# Mutating a minibinder against Related to TraJ protein

The target was Related to TraJ protein, from Desulfotalea psychrophila.

Target sequence: MVGKKVVRNRTLKAHVTLQEYELIVKKVDYTGLTQSEFIRRALLGKRIDSMEGRQSFLDLLKVNGDLGRLGGLFKFSLSGNSPTNFDPIELRRILKEIESTQKKLIPIINKMKDSLR

Starting binder sequence: QEEVEVILKRLIKPLKKLLKVVIKSEKKNGVDPKEYKKLIKKIKKIMRRIDKIFDRPKKKGGSKNPKEIFKIIFKVLFKFL

Computed backbone of the complex, before any changes:
Amino acid sequence: MVGKKVVRNRTLKAHVTLQEYELIVKKVDYTGLTQSEFIRRALLGKRIDSMEGRQSFLDLLKVNGDLGRLGGLFKFSLSGNSPTNFDPIELRRILKEIESTQKKLIPIINKMKDSLR
Amino acid sequence: QEEVEVILKRLIKPLKKLLKVVIKSEKKNGVDPKEYKKLIKKIKKIMRRIDKIFDRPKKKGGSKNPKEIFKIIFKVLFKFL
């Protein structure tokens, strides 16, 4: 007894206008799915994730990580162990702006992670 | 998605300010530039990555043309044998 194989041996067809055709092809391209998989998901009401959404999520993770590392580097520079001539008040204010914005990103990243599973 | 764009736009301004601060300090302390150059590279890398994310939907954003999605669905749905 073995796992079941998925067999797809039925075909559905529809005629579309040129306008309809162009719309559909573009959305398939946007998702990065095969045409067959996109159509199947669309018709069955399944979730369709975009390939650009996944890549944007990965890039957003990288930005968030880079911001954290940057913050650490500047906090070290402010500790007096580097040759800094920064205005500590101005630098700390700028870093606070970045940190505040980063904190807004974290919950969005977490929601996207759960969403893309 | 709209929320992410707003947040990313809000990051650009403080990152530019930070870059200006580091560049100004590098000019004053050109004797030991290695650490300043490391910081400058990191800031520019982050800004480029944000620009990449921000511009990606625009450059491939021909998806504002809904014609293409509709065509495939209807081609499959309405041509029965």

All structures and binding effects described here were computed, not measured.

## Helix 3 and the binder's tail

Round 1 put glutamate in place of the binder's Phe78, a helix 3 residue with no consistent target contact. Computed against the starting design, the mutation was strongly negative for binding. No reliable bound arrangement emerged. The phenylalanine may have supported the binder's own fold, a job poorly suited to a charged side chain.

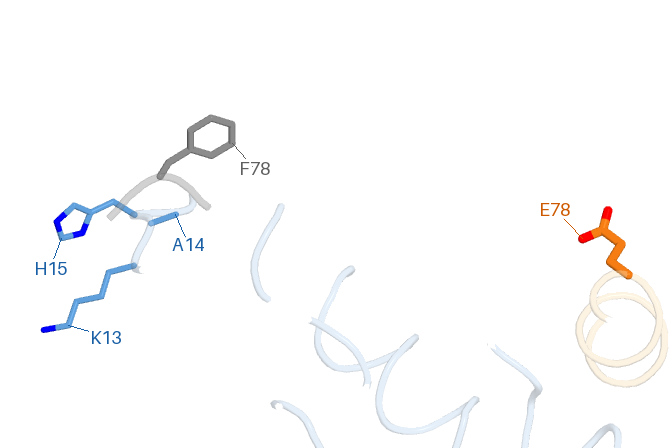
Glutamate (orange) in place of Phe78 (gray), overlaid on the earlier pose, with target Lys13, Ala14 and His15 in blue. These views use one predicted model apiece and draw its polar contacts as dashes; the text follows the consensus of the predictions, so the two can differ.

Round 2 tried tryptophan in place of Lys79, in the binder's tail, which also lacked a regular target partner. The predicted effect on binding, judged against the current lead, was neutral. The binder shifted and the tryptophan lay against target Lys46 and Arg47, apparently for no net gain.

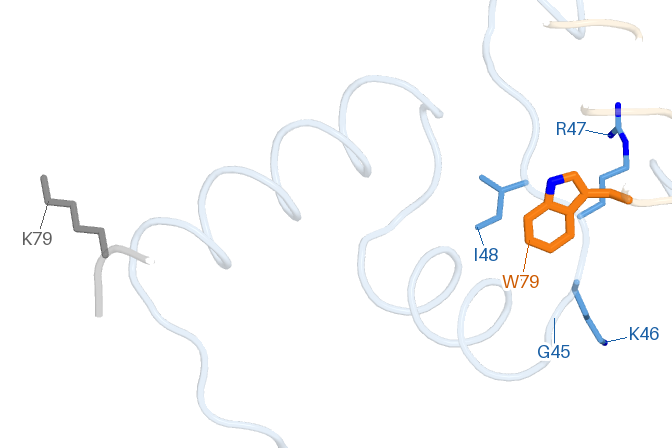
Tryptophan in place of Lys79, shown in the new pose with target Lys46, Arg47 and Ile48.

Round 3 introduced lysine in place of the binder's Phe74, on helix 3 and without lasting target contact. The model suggested that this left affinity lower than before. It could not place the variant with confidence, perhaps because this ring, too, helped hold the binder's helices together.

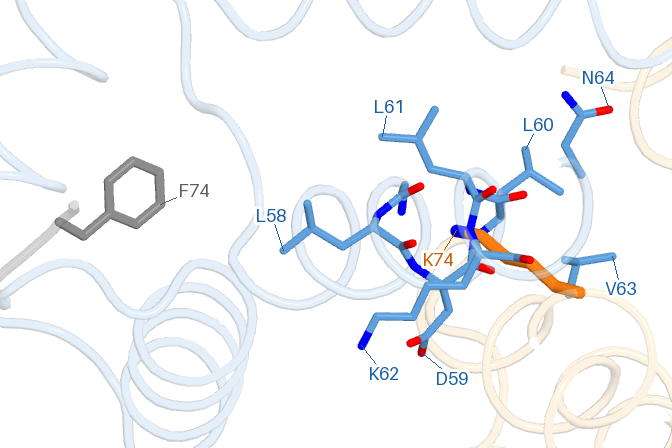
Lysine in place of binder Phe74, overlaid on the earlier pose beside target Phe57 through Asn64.

Round 4 evaluated aspartate in place of Ile72, another helix 3 residue that did not consistently reach the target. The variant was predicted to bind about as tightly as the current lead, still the starting design. The pose moved, but the aspartate found no stable partner either.

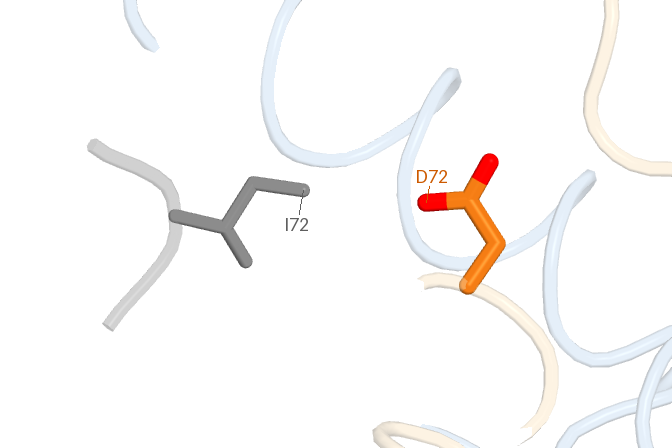
Aspartate in place of Ile72, shown in the new pose with no target residue near enough to draw.

## The middle of helix 1

Round 5 placed glutamine in place of the binder's Pro14, which rested against target Glu97 and Ile98. The mutation yielded a much tighter predicted binder, which became the current lead. In a shifted pose, Gln14 kept those contacts and hydrogen-bonded to target Thr101 and the backbone of Glu97. Binder Lys17 also traded its contact with target Ile94 for a salt bridge to Glu97. The gain probably reflected these polar bonds and a more regular helix, since proline lacks the amide hydrogen that helical bonding uses.

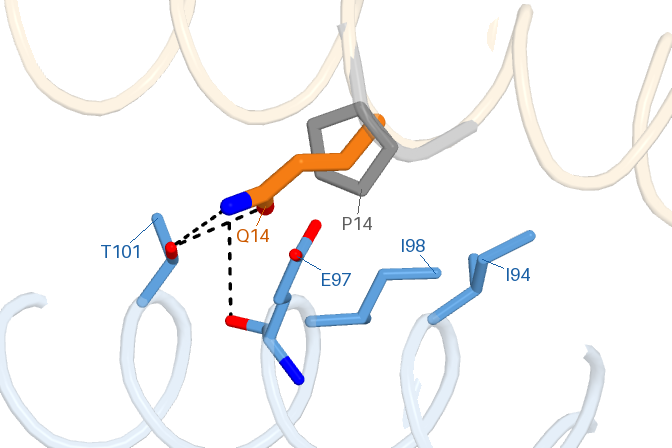
Glutamine in place of Pro14, with target Ile94, Glu97, Ile98 and Thr101.

Round 6 combined glutamate in place of that hydrogen-bonding Gln14 with alanine in place of Leu15, which grazed target Leu67, Leu70 and Ile98. Once both were in the sequence, predicted affinity was far lower, and no dependable complex was found. Target Glu97 may have repelled the glutamate, or the alanine may have left a cavity; the two effects could not be separated.

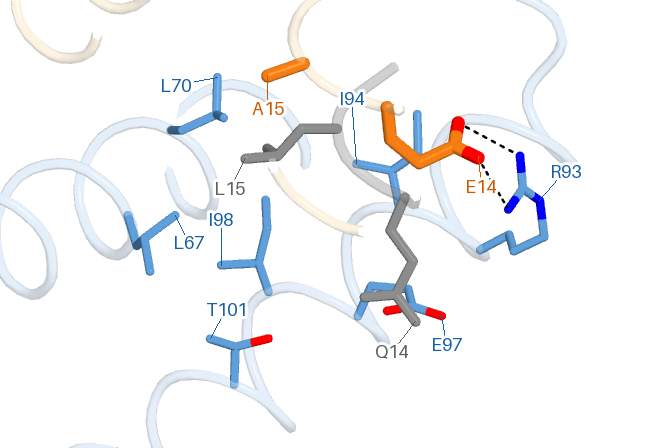
Glutamate in place of Gln14 and alanine in place of Leu15, with target Leu67, Leu70, Glu97, Ile98 and Thr101.

## Helix 2 and the adjoining helix 3

Round 7 put glutamate in place of the binder's Arg49, which formed a salt bridge with target Asp66 and lay along Asp59, Lys62 and Val63. Computed against the current lead, the charge reversal was strongly negative for binding. The binder moved, Glu49 held no regular contact, and binder Arg56 lost its hydrogen bond to target Ser56. The flanking target aspartates likely disfavored an acid here, despite the nearby lysine.

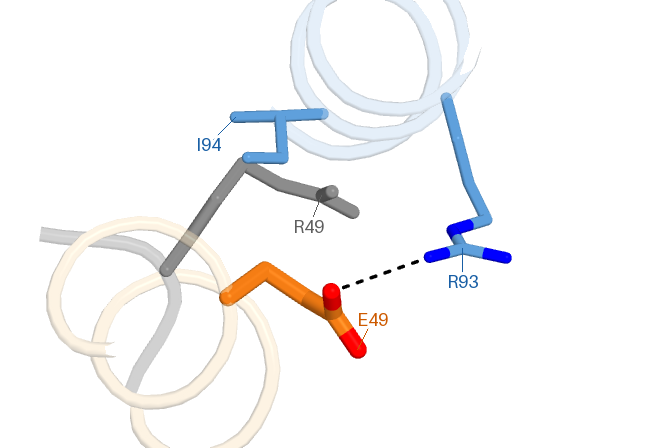
Glutamate in place of Arg49, shown in the new pose with target Arg93 and Ile94.

Round 8 tried leucine in place of the binder's Ile53, which touched target Asp59 and Leu60. The predicted effect on binding was neutral, and the current lead stayed. Leucine kept both contacts and reached target Ser56, suggesting that either hydrophobic shape fitted.

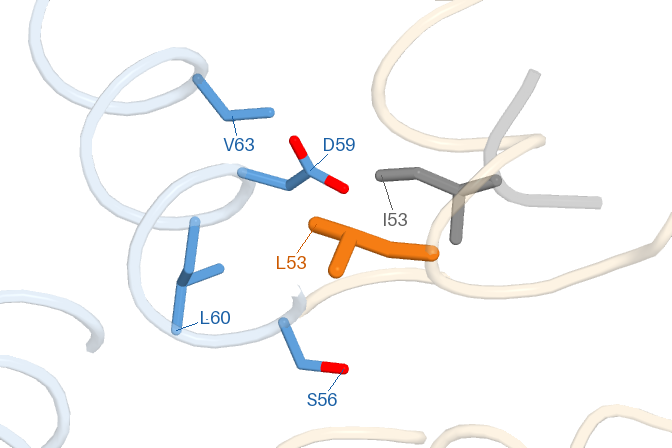
Leucine in place of Ile53, with target Ser56, Asp59, Leu60 and Val63.

Round 9 paired arginine in place of Lys60, which met target Glu52 from helix 2, with threonine in place of Val76, which met target Asp49 and Ser50 from helix 3. Modelled affinity stayed about where it was, and neither mutation was kept. Arg60 had no persistent partner and Thr76 only brushed target Ile48, so the original contacts probably contributed little.

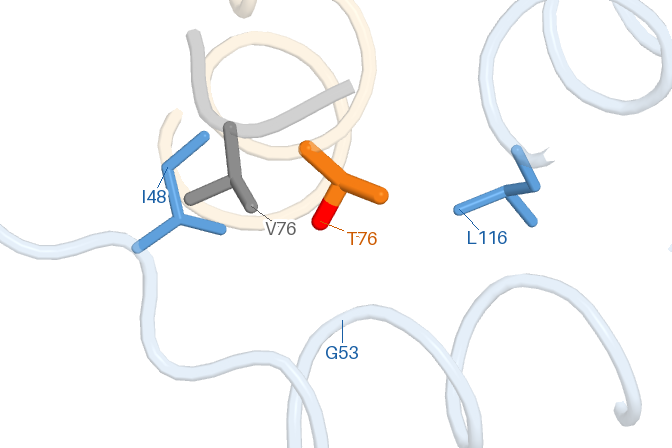
Threonine in place of Val76, shown in the new pose with target Ile48, Gly53 and Leu116.

## Along helices 1 and 2

Round 10 evaluated isoleucine in place of Leu18 and aspartate in place of Asn29. The helix 1 leucine nestled among target Phe74, Ile94, Leu95 and Ile98, while the loop asparagine skimmed target Asn85. The result was a looser predicted binder than the current lead. Ile18 retained only target Phe74 and Ile94, Asp29 grazed target Pro83 and Thr84, and binder Gln14 lost its bond to the target backbone. Isoleucine's branching close to the main chain may have fitted this patch poorly, though the aspartate could also have contributed.

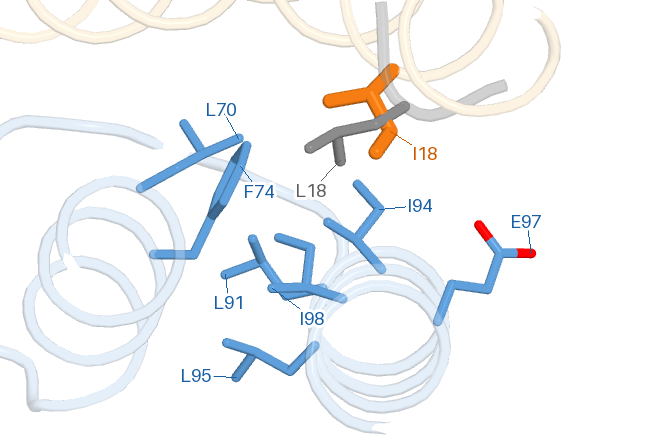
Isoleucine in place of Leu18, with target Phe74, Ile94, Leu95 and Ile98.

Round 11 again put glutamate in place of Arg49, the partner of target Asp66, and added methionine in place of Arg56, which bridged to target Asp59 and hydrogen-bonded to Ser56. Together they yielded a far looser predicted binder. No trustworthy pose was obtained, plausibly because both salt bridges were removed. Since the glutamate alone had already been very damaging, the methionine's share was unknown.

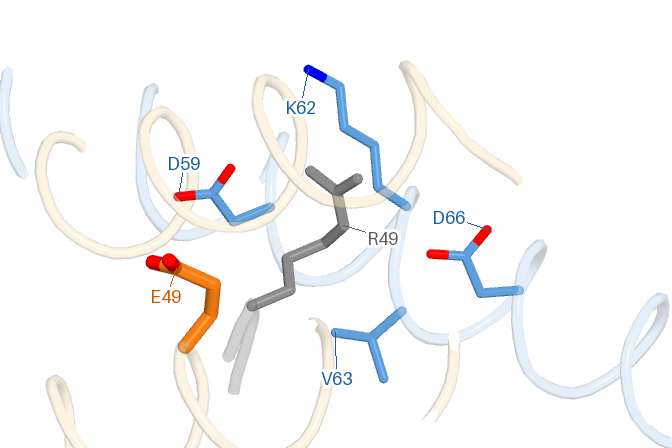
Glutamate in place of Arg49, overlaid on the earlier pose with target Asp59, Lys62, Val63 and Asp66.

Round 12 introduced methionine in place of Leu18, in the hydrophobic patch around target Phe74, and asparagine in place of Val21, which contacted target Glu90 and Ile94. With both in the sequence, expected affinity was far lower. The model settled on no convincing complex. A more flexible side chain and a polar one on successive helical turns may have spoiled the fit to this largely nonpolar surface.

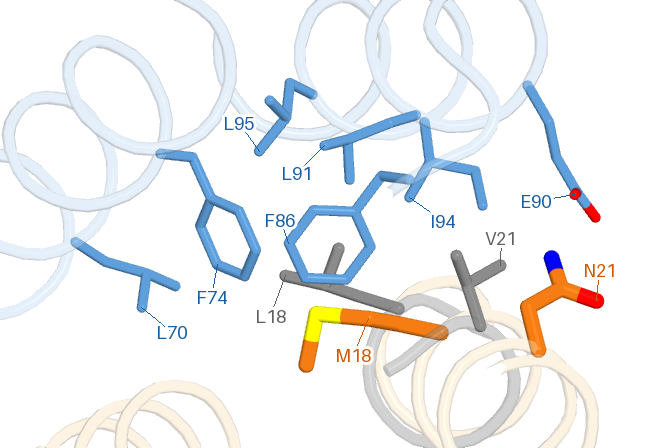
Methionine in place of Leu18 and asparagine in place of Val21, overlaid on the earlier pose with target Phe74, Glu90 and Ile94.

Round 13 put glutamine in place of both Lys17, salt-bridged to target Glu97, and Lys45, in light contact with target Asp66. Computed against the current lead, the pair was flat for binding and was not retained. Gln17 only skimmed target Ile94 and Glu97, and Gln45 had no regular partner. The lost salt bridge was apparently dispensable, as solvent-exposed ones often are.

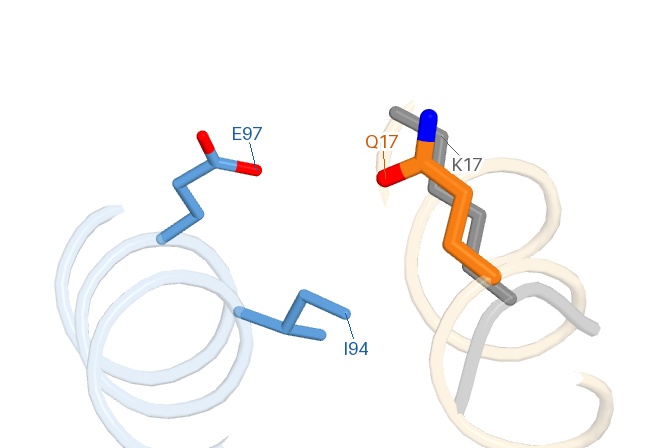
Glutamine in place of Lys17, with target Ile94 and Glu97.

## Hydrophobic contacts and the rim

Round 14 tried valine in place of the binder's Ile72, which in the current lead lightly touched target Ser50 and Glu52. The predicted effect was neutral, and isoleucine stayed. Valine sat against target Glu52. Together with the earlier aspartate, this suggested a tolerant position.

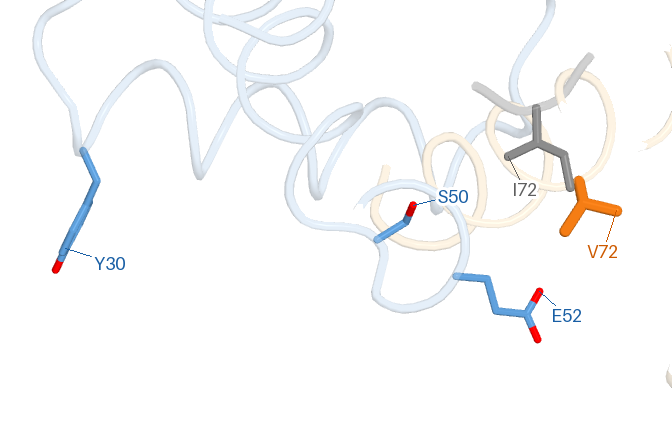
Valine in place of Ile72, with target Tyr30, Ser50 and Glu52.

Round 15 introduced phenylalanine in place of Leu39, which leaned from binder helix 2 onto target Leu73, Phe74 and Phe86. The model suggested that affinity was essentially unchanged, so the current lead stood. The ring met the same partners, implying room for a larger side chain but little reward for it.

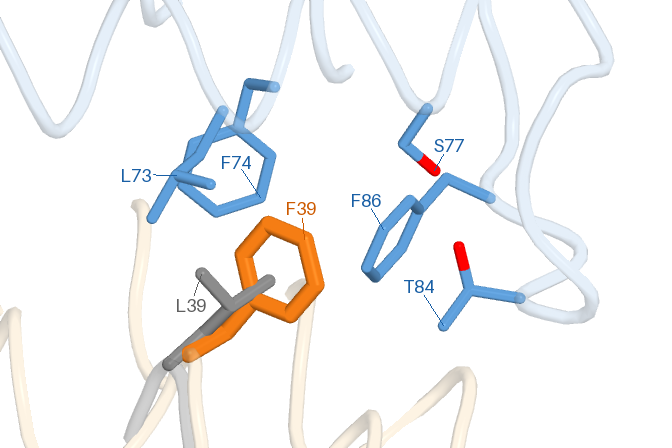
Phenylalanine in place of Leu39, shown in the new pose with target Leu73, Phe74 and Phe86.

Round 16 evaluated alanine in place of Leu11, which contacted target Leu67 and Thr101 from helix 1, and arginine in place of Phe80, a tail residue brushing target Arg47 and Ile48. The variant was predicted to bind about as tightly as the current lead and was set aside. Ala11 scarcely reached target Thr101, and Arg80 had no lasting contact. Binder Leu15 and Leu18 picked up target Leu67 and Leu70, respectively, which may have compensated.

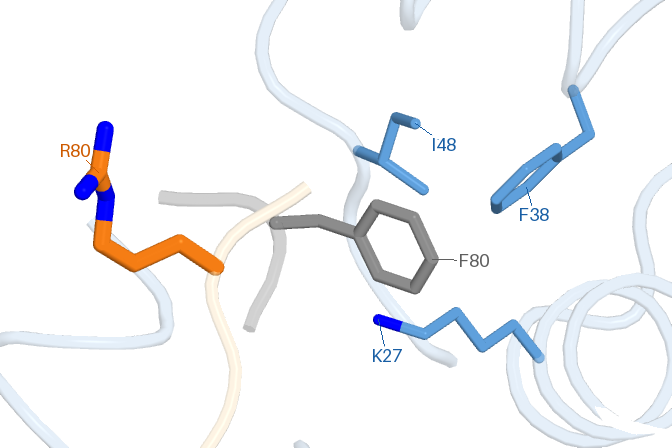
Arginine in place of Phe80, with target Lys27, Phe38 and Ile48.

Round 17 combined leucine in place of Asn29, on the loop grazing target Asn85, with threonine in place of the binder's Phe74, which had no regular target partner. These mutations yielded a far looser predicted binder that could not be reliably positioned. Interface contacts did not explain this. As in round 3, losing the phenylalanine may have weakened the fold, although the loop mutation could not be excluded.

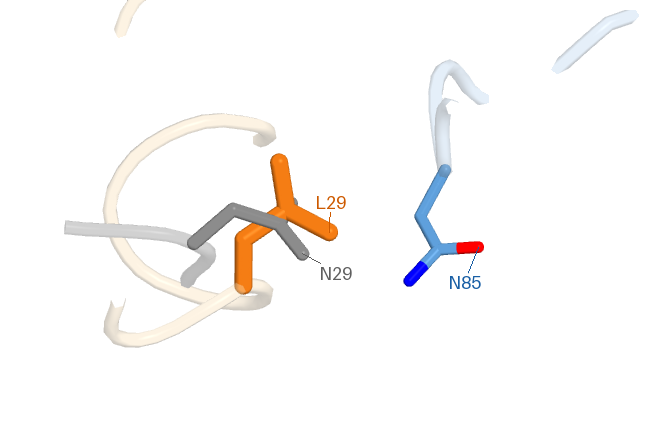
Leucine in place of Asn29, with target Asn85.

Round 18 put leucine in place of Val21, beside target Glu90 and Ile94, and phenylalanine in place of Lys42. That helix 2 lysine touched target Leu70 and Leu73 and bridged to Asp66, but sat near the like charge of Arg69. Once both were in the sequence, predicted affinity was higher, and the variant became the current lead.

Leu21 kept the valine's partners and added target Leu91. Phe42 lay across target Asp66, Arg69, Leu70 and Leu73, while binder Lys45 took up a salt bridge to Asp66. Fuller hydrophobic packing and the removal of a repulsion at position 42 were plausible causes, but neither mutation was tested alone.

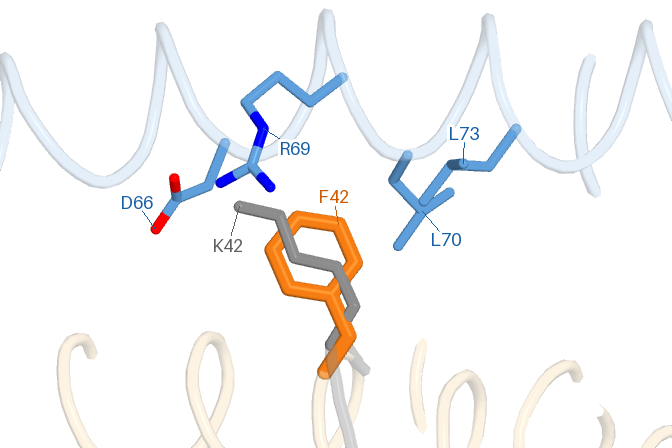
Phenylalanine in place of Lys42, with target Asp66, Arg69, Leu70 and Leu73.

## The whole interface

The best design overall carried glutamine in place of Pro14, leucine in place of Val21 and phenylalanine in place of Lys42. Its interface was modelled with confidence, and its predicted binding was far better than that of the starting design.

Final binder sequence: QEEVEVILKRLIKQLKKLLKLVIKSEKKNGVDPKEYKKLIKFIKKIMRRIDKIFDRPKKKGGSKNPKEIFKIIFKVLFKFL

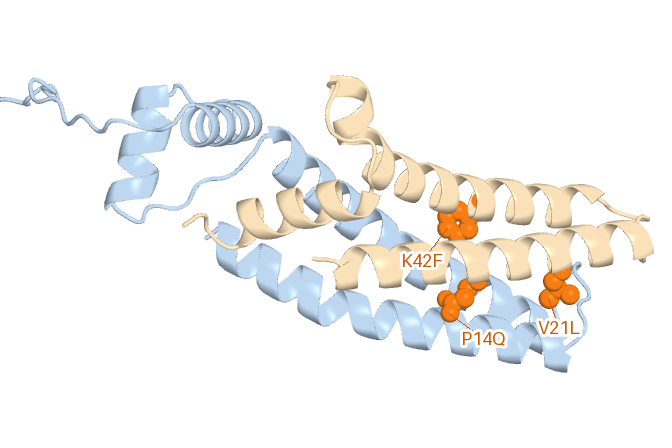
The final complex, with the target in pale blue, the binder in pale orange and side chains that differ from the start as orange spheres.

The predictions favored a binder whose helices 1 and 2 covered the target's hydrophobic surface around Leu70, Leu73, Phe74, Phe86 and Ile94. On the binder, that meant leucine at 18, leucine or phenylalanine at 39, and leucine at 21 together with phenylalanine at 42. Farther along helix 2, either isoleucine or leucine served at 53.

Among polar contacts, they favored glutamine at binder position 14, within hydrogen-bonding reach of target Thr101 and the Glu97 backbone, and arginine at 49, facing target Asp66. Binder Arg56 complemented target Asp59, though its value was never isolated. Mutations at binder positions 17, 45, 60, 72, 76, 79 and 80, several of them made in pairs, changed little.

The clearest things to avoid, by these predictions, were an acid at binder position 49 and charged or polar replacements for the binder's Phe74 and Phe78, which seemed to matter even without consistent target contact. Paired mutations argued, less specifically, against glutamate at 14 with alanine at 15, and against replacing Leu18 or making position 21 polar.